Substitutions in a minibinder against a bacterial acetyltransferase

The surface this binder covers is a largely nonpolar stretch of helix, with an aspartate near one end, a lysine near the other, and loops alongside that offer exposed backbone and a proline. It belongs to an acetyltransferase from the Terrabacteria group, and the sequence shown may be just one domain. Every structure and outcome here is computed, with nothing measured experimentally.

Target sequence: MKIVRVERAKITRYRDGILKVYREAFSAPPYCEGPEHFERFNTSLASHLERPGFHCYVALEPDGDKVVGFAYGYSGLPGGWWWDTVACALDKESVVRWLEGCFEFVELAVMPAYQRKGIGTLLHNALLDGIPHRKAVLSTLDADTPARRLYERMNWTTLLKDFRFPSGTTPYVIMARDLTARNDG

Starting binder, 92 residues: MSPPEELKQKMRQRAPLGDFDGDDLNEIALLVFIAEQALKALESGDEERLEWHRRVYVERAARFFRRRGYELSEEELDELFRENVEDARRAR

Predicted structure:
Amino acid sequence: MKIVRVERAKITRYRDGILKVYREAFSAPPYCEGPEHFERFNTSLASHLERPGFHCYVALEPDGDKVVGFAYGYSGLPGGWWWDTVACALDKESVVRWLEGCFEFVELAVMPAYQRKGIGTLLHNALLDGIPHRKAVLSTLDADTPARRLYERMNWTTLLKDFRFPSGTTPYVIMARDLTARNDG
Amino acid sequence: MSPPEELKQKMRQRAPLGDFDGDDLNEIALLVFIAEQALKALESGDEERLEWHRRVYVERAARFFRRRGYELSEEELDELFRENVEDARRAR
């Protein structure tokens, strides 16, 4: 399995594969997303790749260009919808500690047939090792999922539980990670 | 929880006639959320947090109206903020 950084100029090469992984990973319980969500992701990806600090990695099968997993994020900035929403829910100390200058760890997905083979961990580590930021943040479903278990194993700190974004009822966990303490050995 | 109907009506009254798209509705939902958090700060006497929420609200609302062709003053946006905080209080 190859973990490859996707340069912005090359994202089109892998875009269909990324969309396919997203659809397969999030169509099943507990997510149960449908076509409307997939079209929204397609549109969102086009916007996200233009964000400052955008970084993306894909997992490829050894002998081809088949995308079996991906992860990406970008710099968190005041004025962003996610950033402002979470900042308004945290105390000032937590905003300074965790959100100012952060990397937003936006998406991590692995094709269902390739899950539980360590690919999610490889993507997670590749993305976070490749960025200059001193801290990262994410939101993930507030349920017992493979993704949440990965983040807990990887020393993410929980900032909020049972957090409901505006106009939604789905509970999320907001998590943060200090990136300056990693050992490059 | 859906945005309070009062906020939607006020936003439409200040904007050009037309339907709100999904991005507009998400922005309105965030503005309502900010007002709800501001109400908590107001009730606890946390003046610094209240001012933080006011600033975020005003900046985002200014952009929302500007995208629709309206240039509201900070005073007008402050009044809208206070109205939306009161709306949040009444909706409880």

At the start, the binder's helix 2 lays A29, L30, F33 and I34 across target residues W81, T85, C88, F163 and P166. Its helix 3 runs along the target from G79 and D84 to K92. Each step is compared with the parent sequence, meaning the best design so far.

Step 1. Problem: As a quick check, are E27L and R63Q together a predicted gain, loss or wash? Solution: A large loss. Binder E27 in helix 2 and R63 in helix 3 only graze target W81 and G79, and neither replacement holds a steady contact. The binder shifts, losing the hydrogen bonds from its N26 backbone to target W81 and from its R60 to the G79 backbone. The two charged residues may help set the pose, but their effects cannot be separated. Both substitutions are dropped.

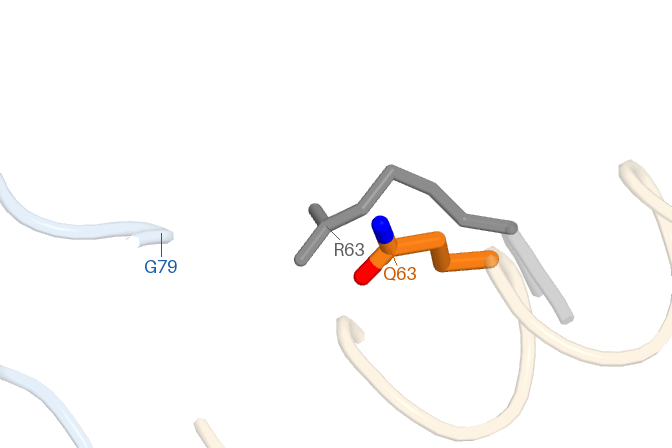
R63Q near target G79, with the old side chain gray, the new one orange and the target's residues blue. Each close-up shows one of several predicted models, with close polar atoms joined by dashes; only those that persist from model to model count as bonds in the text.

Step 2. Problem: Does the R60Y variant show enhanced predicted affinity over the parent sequence? Solution: No, it is greatly diminished. From helix 3, binder R60 forms a salt bridge with target D84 and a hydrogen bond to the G79 backbone. With tyrosine, the binder cannot be placed reliably. A rigid, neutral ring probably cannot replace a flexible, positive side chain that serves both partners. R60 stays.

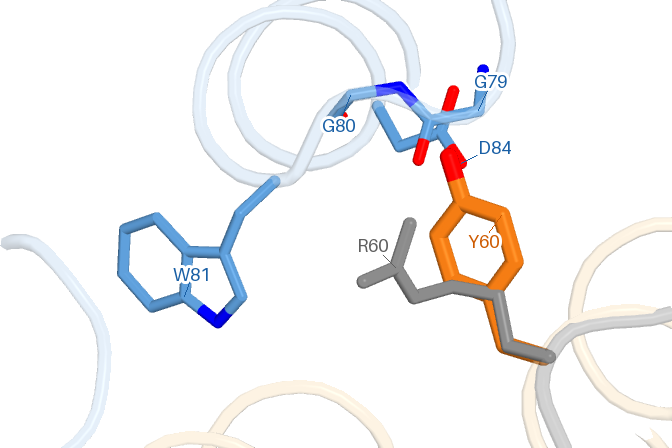
R60Y laid onto the parent's pose, with target G79, G80, W81 and D84.

Step 3. Problem: Does N26Q compromise predicted recognition of the target? Solution: No, recognition improves. This helix 2 position keeps its backbone hydrogen bond to target W81, and the longer glutamine also rests against that tryptophan. Elsewhere, binder A29 reaches target S167, F33 reaches C88, and R63 bonds to the G79 backbone. The gain may reflect better seating of the whole binder. N26Q enters the parent sequence.

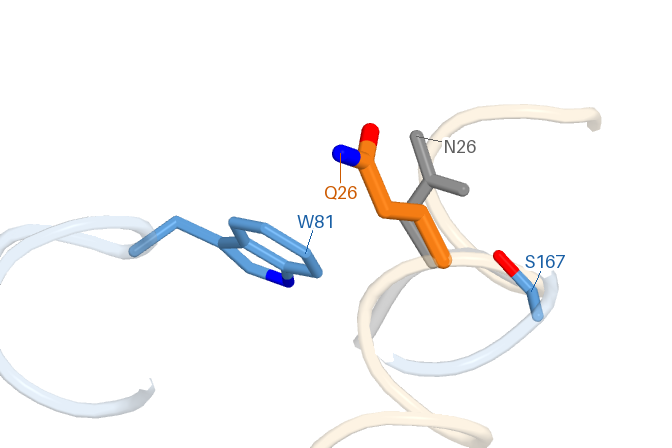
N26Q with target W81 and S167.

Step 4. Problem: Is predicted binding impaired by L30F with R60L? Solution: Yes, severely. In the parent, binder L30 in helix 2 lies against target W81 and T85, while R60 touches W81 and bonds to G79 and D84. The variant has no dependable pose. Leucine cannot make arginine's polar bonds, which could suffice to explain the loss given step 2, so the effect of a larger ring at 30 is unknown. Neither is kept.

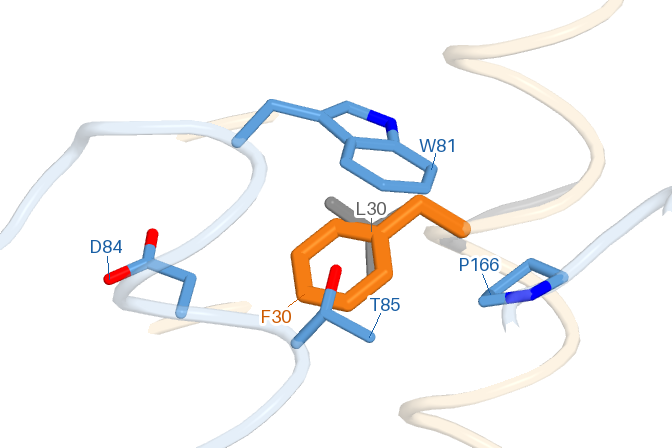
L30F laid onto the parent's pose, with target W81, D84, T85 and P166.

Step 5. Problem: Is the variant with A29K and L30V predicted to be better, worse or tied? Solution: Much worse. In helix 2, binder K29 still meets target P166 but loses alanine's contact with S167, and V30 still meets W81 and T85. Binder Q26 loses its backbone bond to W81, F33 leaves target C88, and E48 no longer rests against target K92. A long, charged lysine may fit poorly beside the loop, or the shorter valine may fill its space less well. Both are discarded.

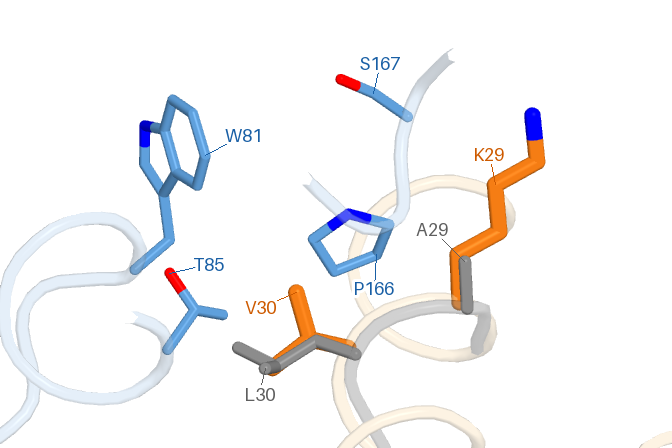
L30V and A29K with target W81, T85, P166 and S167.

Step 6. Problem: Explain whether Q26A gains or loses predicted affinity compared with the parent sequence. Solution: Neither; affinity is about the same. Alanine gives up the side-chain contact with target W81 but keeps the hydrogen bond, which comes from the binder's backbone. Glutamine's extra contact therefore seems dispensable and is unlikely to explain step 3 by itself. The parent retains Q26.

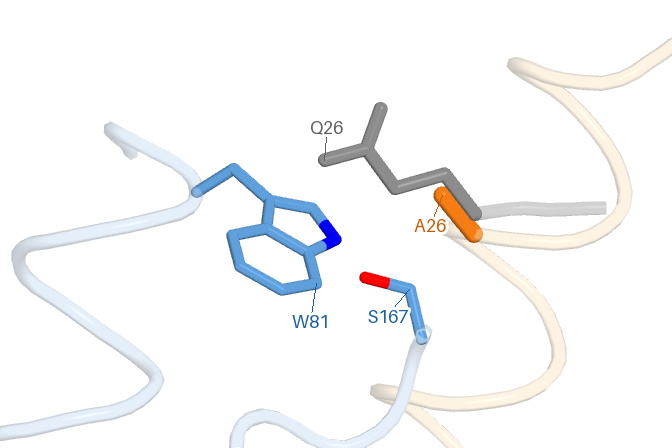
Q26A with target W81 and S167.

Step 7. Problem: Do R49L and V56H amount to a predicted gain, loss or wash? Solution: A loss. In this parent, binder R49 bonds to the backbone of target A87 and L90, and V56 sits against D84. Leucine, with no side-chain donor, merely brushes target K92, and histidine hardly reaches D84. Also lost are binder H53's bond to target C88 and the contacts of A29 with S167 and E48 with K92. Either helix 3 substitution could be responsible, and neither is kept.

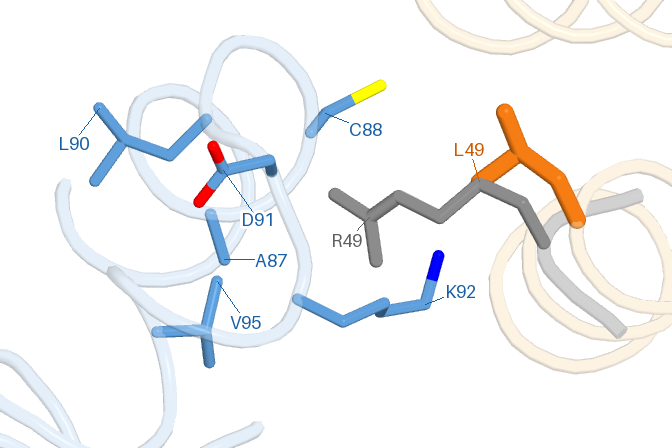
R49L with target A87, C88, L90, D91, K92 and V95.

Step 8. Problem: Do W52F and S73P enhance predicted affinity over the parent sequence? Solution: Yes, it is enhanced. In helix 3, phenylalanine covers target A87 and C88 as tryptophan does, while loop position 73 has no steady target contact either way. Binder R49 gains contact with target K92 and V56 with C88, although Q26 loses its backbone bond to W81 and F33 leaves C88. The smaller ring may let helix 3 settle, or proline may stiffen the loop, so the credit cannot be assigned. Both join N26Q in the parent sequence.

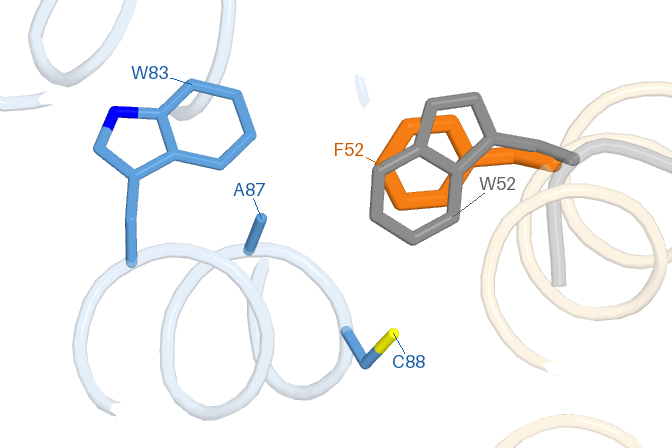
W52F with target W83, A87 and C88.

Step 9. Problem: Does F33L compromise predicted recognition of the target? Solution: Yes, severely. From helix 2, binder F33 spans T85 on the target's helix and F163 and P166 on its loop. With leucine, no convincing pose emerges. Nonpolar character alone appears insufficient: the ring's reach and flat face probably matter against a phenylalanine and a proline. F33 stays.

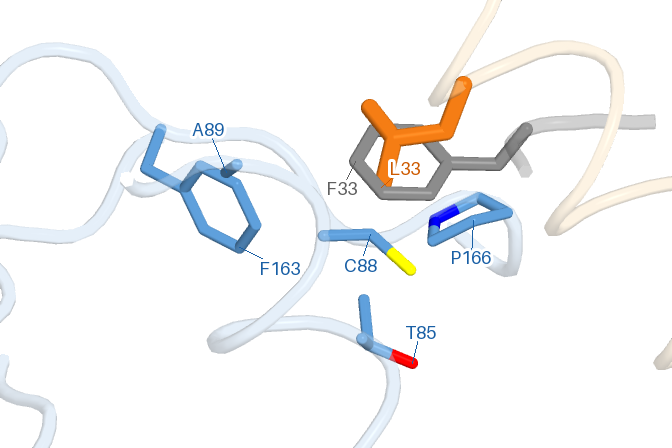
F33L laid beside target T85, C88, A89, F163 and P166.

Step 10. Problem: Is predicted binding impaired by Q26G? Solution: No, it is roughly preserved. Glycine removes the side chain that leans on target W81, and the binder's backbone bond to W81 returns. As with alanine, this suggests that the position needs little from its side chain. The parent sequence is unchanged.

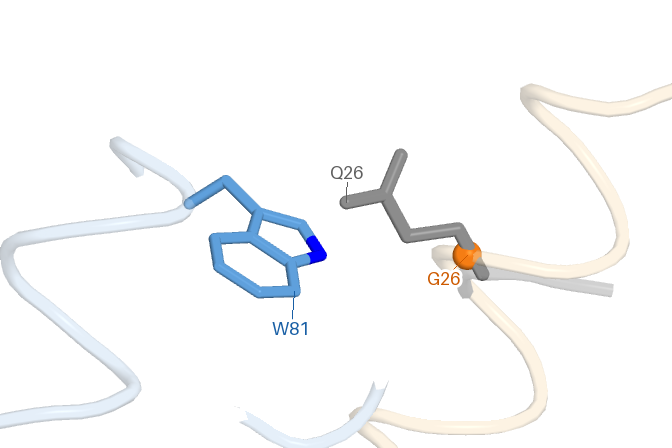
Q26G with target W81.

Step 11. Problem: Tag the predicted result of H53A as better, worse or a tie. Solution: A tie. Binder H53 in helix 3 rests on target C88 and bonds to its backbone, whereas alanine scarcely touches it. Binder R49 also loses contact with target K92. Binder I34, Q37, F52 and V56 surround C88 in the parent, which may make the histidine redundant. With no gain, H53 remains.

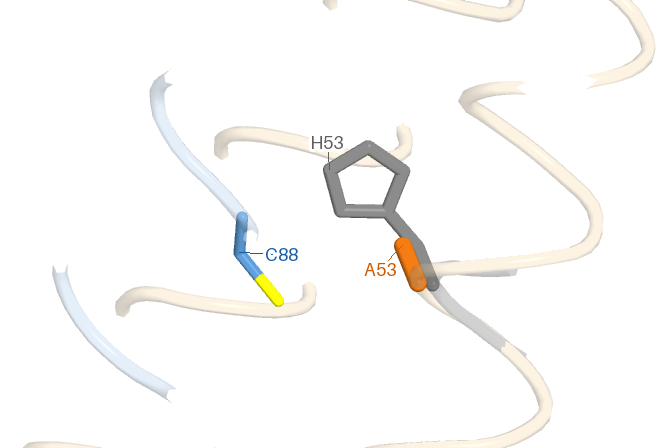
H53A with target C88.

Step 12. Problem: Does A41S gain or lose predicted affinity? Solution: Neither; affinity is essentially conserved. This helix 2 position makes no lasting target contact as alanine or serine, so the added hydroxyl apparently has little to affect. The substitution is not carried forward.

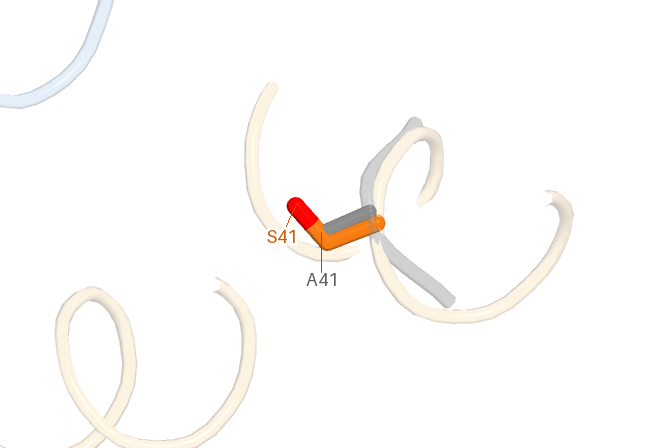
A41S, with no target residue close enough to draw.

Step 13. Problem: Is Q26Y a predicted gain, loss or wash? Solution: A large loss. Binder Q26 lies against target W81, but with tyrosine the complex has no reliable arrangement. Since glycine, alanine, asparagine and glutamine all permit a pose, the likely problem is too little room for a bulky ring. Q26 stays.

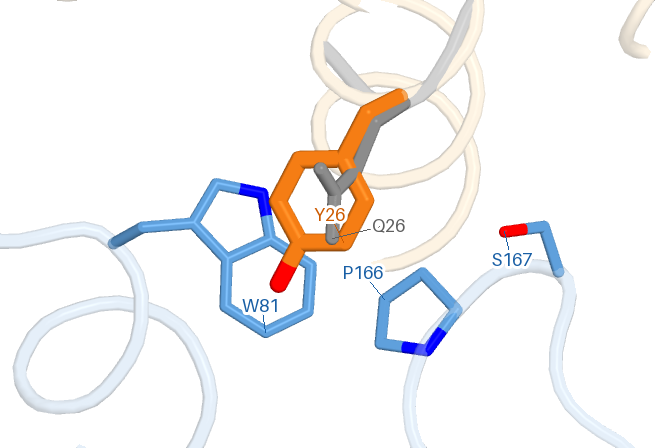
Q26Y laid onto the parent's pose, with target W81, P166 and S167.

Step 14. Problem: Does the variant with S2T and E59K show enhanced predicted affinity? Solution: No, it is sharply diminished. Neither loop position 2 nor helix 3 position 59 steadily touches the target, before or after. Binder Q37 loses target C88 and R49 loses K92, while Q26 regains its backbone bond to W81. These changes do not explain so large a loss, though reversing a charge beside binder R60 might act indirectly. Both substitutions are dropped.

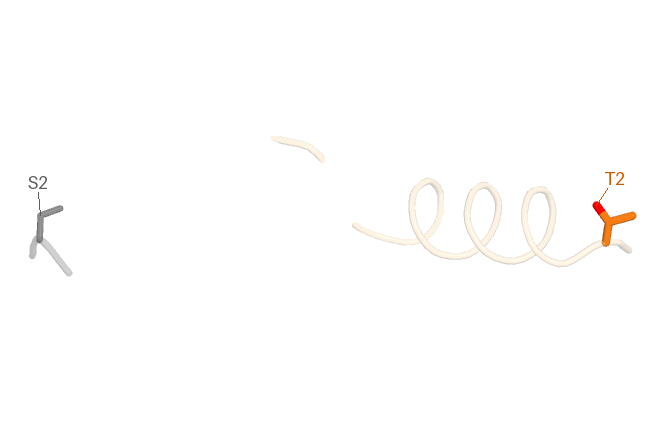
S2T, with the old binder laid onto the new pose and no target residue close enough to draw.

Step 15. Problem: Do E48D and F52W compromise predicted recognition? Solution: Yes, recognition is compromised. Binder E48 in helix 3 rests against target K92 and forms a salt bridge with it. Aspartate keeps the charge but loses the contact, probably because it is one carbon shorter. The restored tryptophan only skims target W83, A87 and C88, where phenylalanine sits firmly on the last two. Binder R49 also leaves K92, while Q26 regains its backbone bond to W81. Either substitution may contribute, and neither is kept.

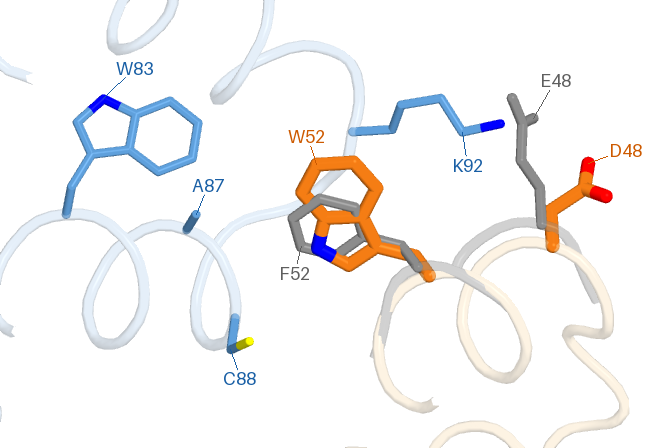
F52W and E48D with target W83, A87, C88 and K92.

Step 16. Problem: Is predicted binding impaired by I34L with R63I? Solution: Yes, greatly. Leucine at 34 in helix 2 still meets target C88, but isoleucine at 63 cannot make arginine's bond to the target G79 backbone. Binder R49 gains a bond to the C88 backbone yet leaves K92, while Q37 loses C88 and R60 no longer lies closely against target D84. Losing R63 is a plausible cause, as in step 1, but neither step isolates it. Both substitutions are discarded.

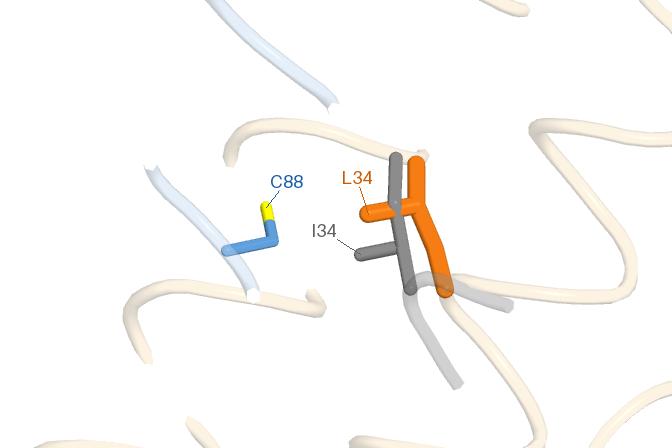
I34L with target C88.

The best design overall is the parent from step 8, carrying N26Q, W52F and S73P. It is predicted to bind far better than the starting design, with a confidently modelled interface.

Final binder: MSPPEELKQKMRQRAPLGDFDGDDLQEIALLVFIAEQALKALESGDEERLEFHRRVYVERAARFFRRRGYELPEEELDELFRENVEDARRAR

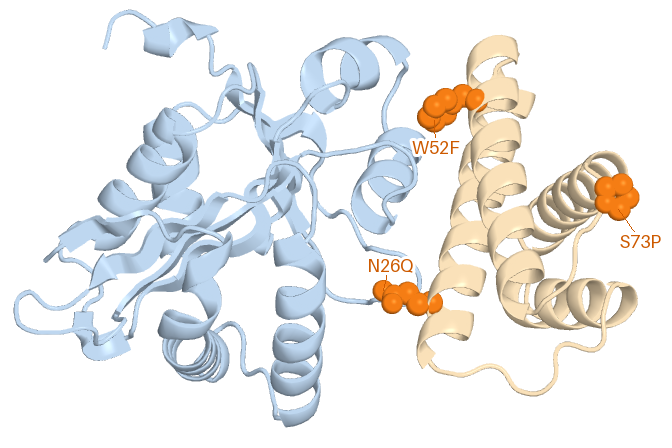
The final complex, with the target pale blue, the binder pale orange and the side chains that differ from the start as orange spheres.

For this target, the predictions favor a nonpolar center with long, charged side chains at its ends. The clearest requirements, from single substitutions, are an aromatic F33 spanning target T85, F163 and P166, and R60 pairing with target D84 and the G79 backbone. Binder position 26, beside target W81, accepts glutamine, alanine or glycine, while binder H53 and A41 tolerate the small replacements tried.

Paired substitutions give less certain support for a small A29 against the target's P166 loop, L30 on W81 and T85, and compact nonpolar I34, F52 and V56 around C88. They likewise favor binder R49 and R63 as donors to the target's backbone, and E48 for its reach to target K92. The predictions argue against a bulky ring at 26, leucine at 33, a neutral replacement at 60, and assuming that positions outside the interface are always safe to change.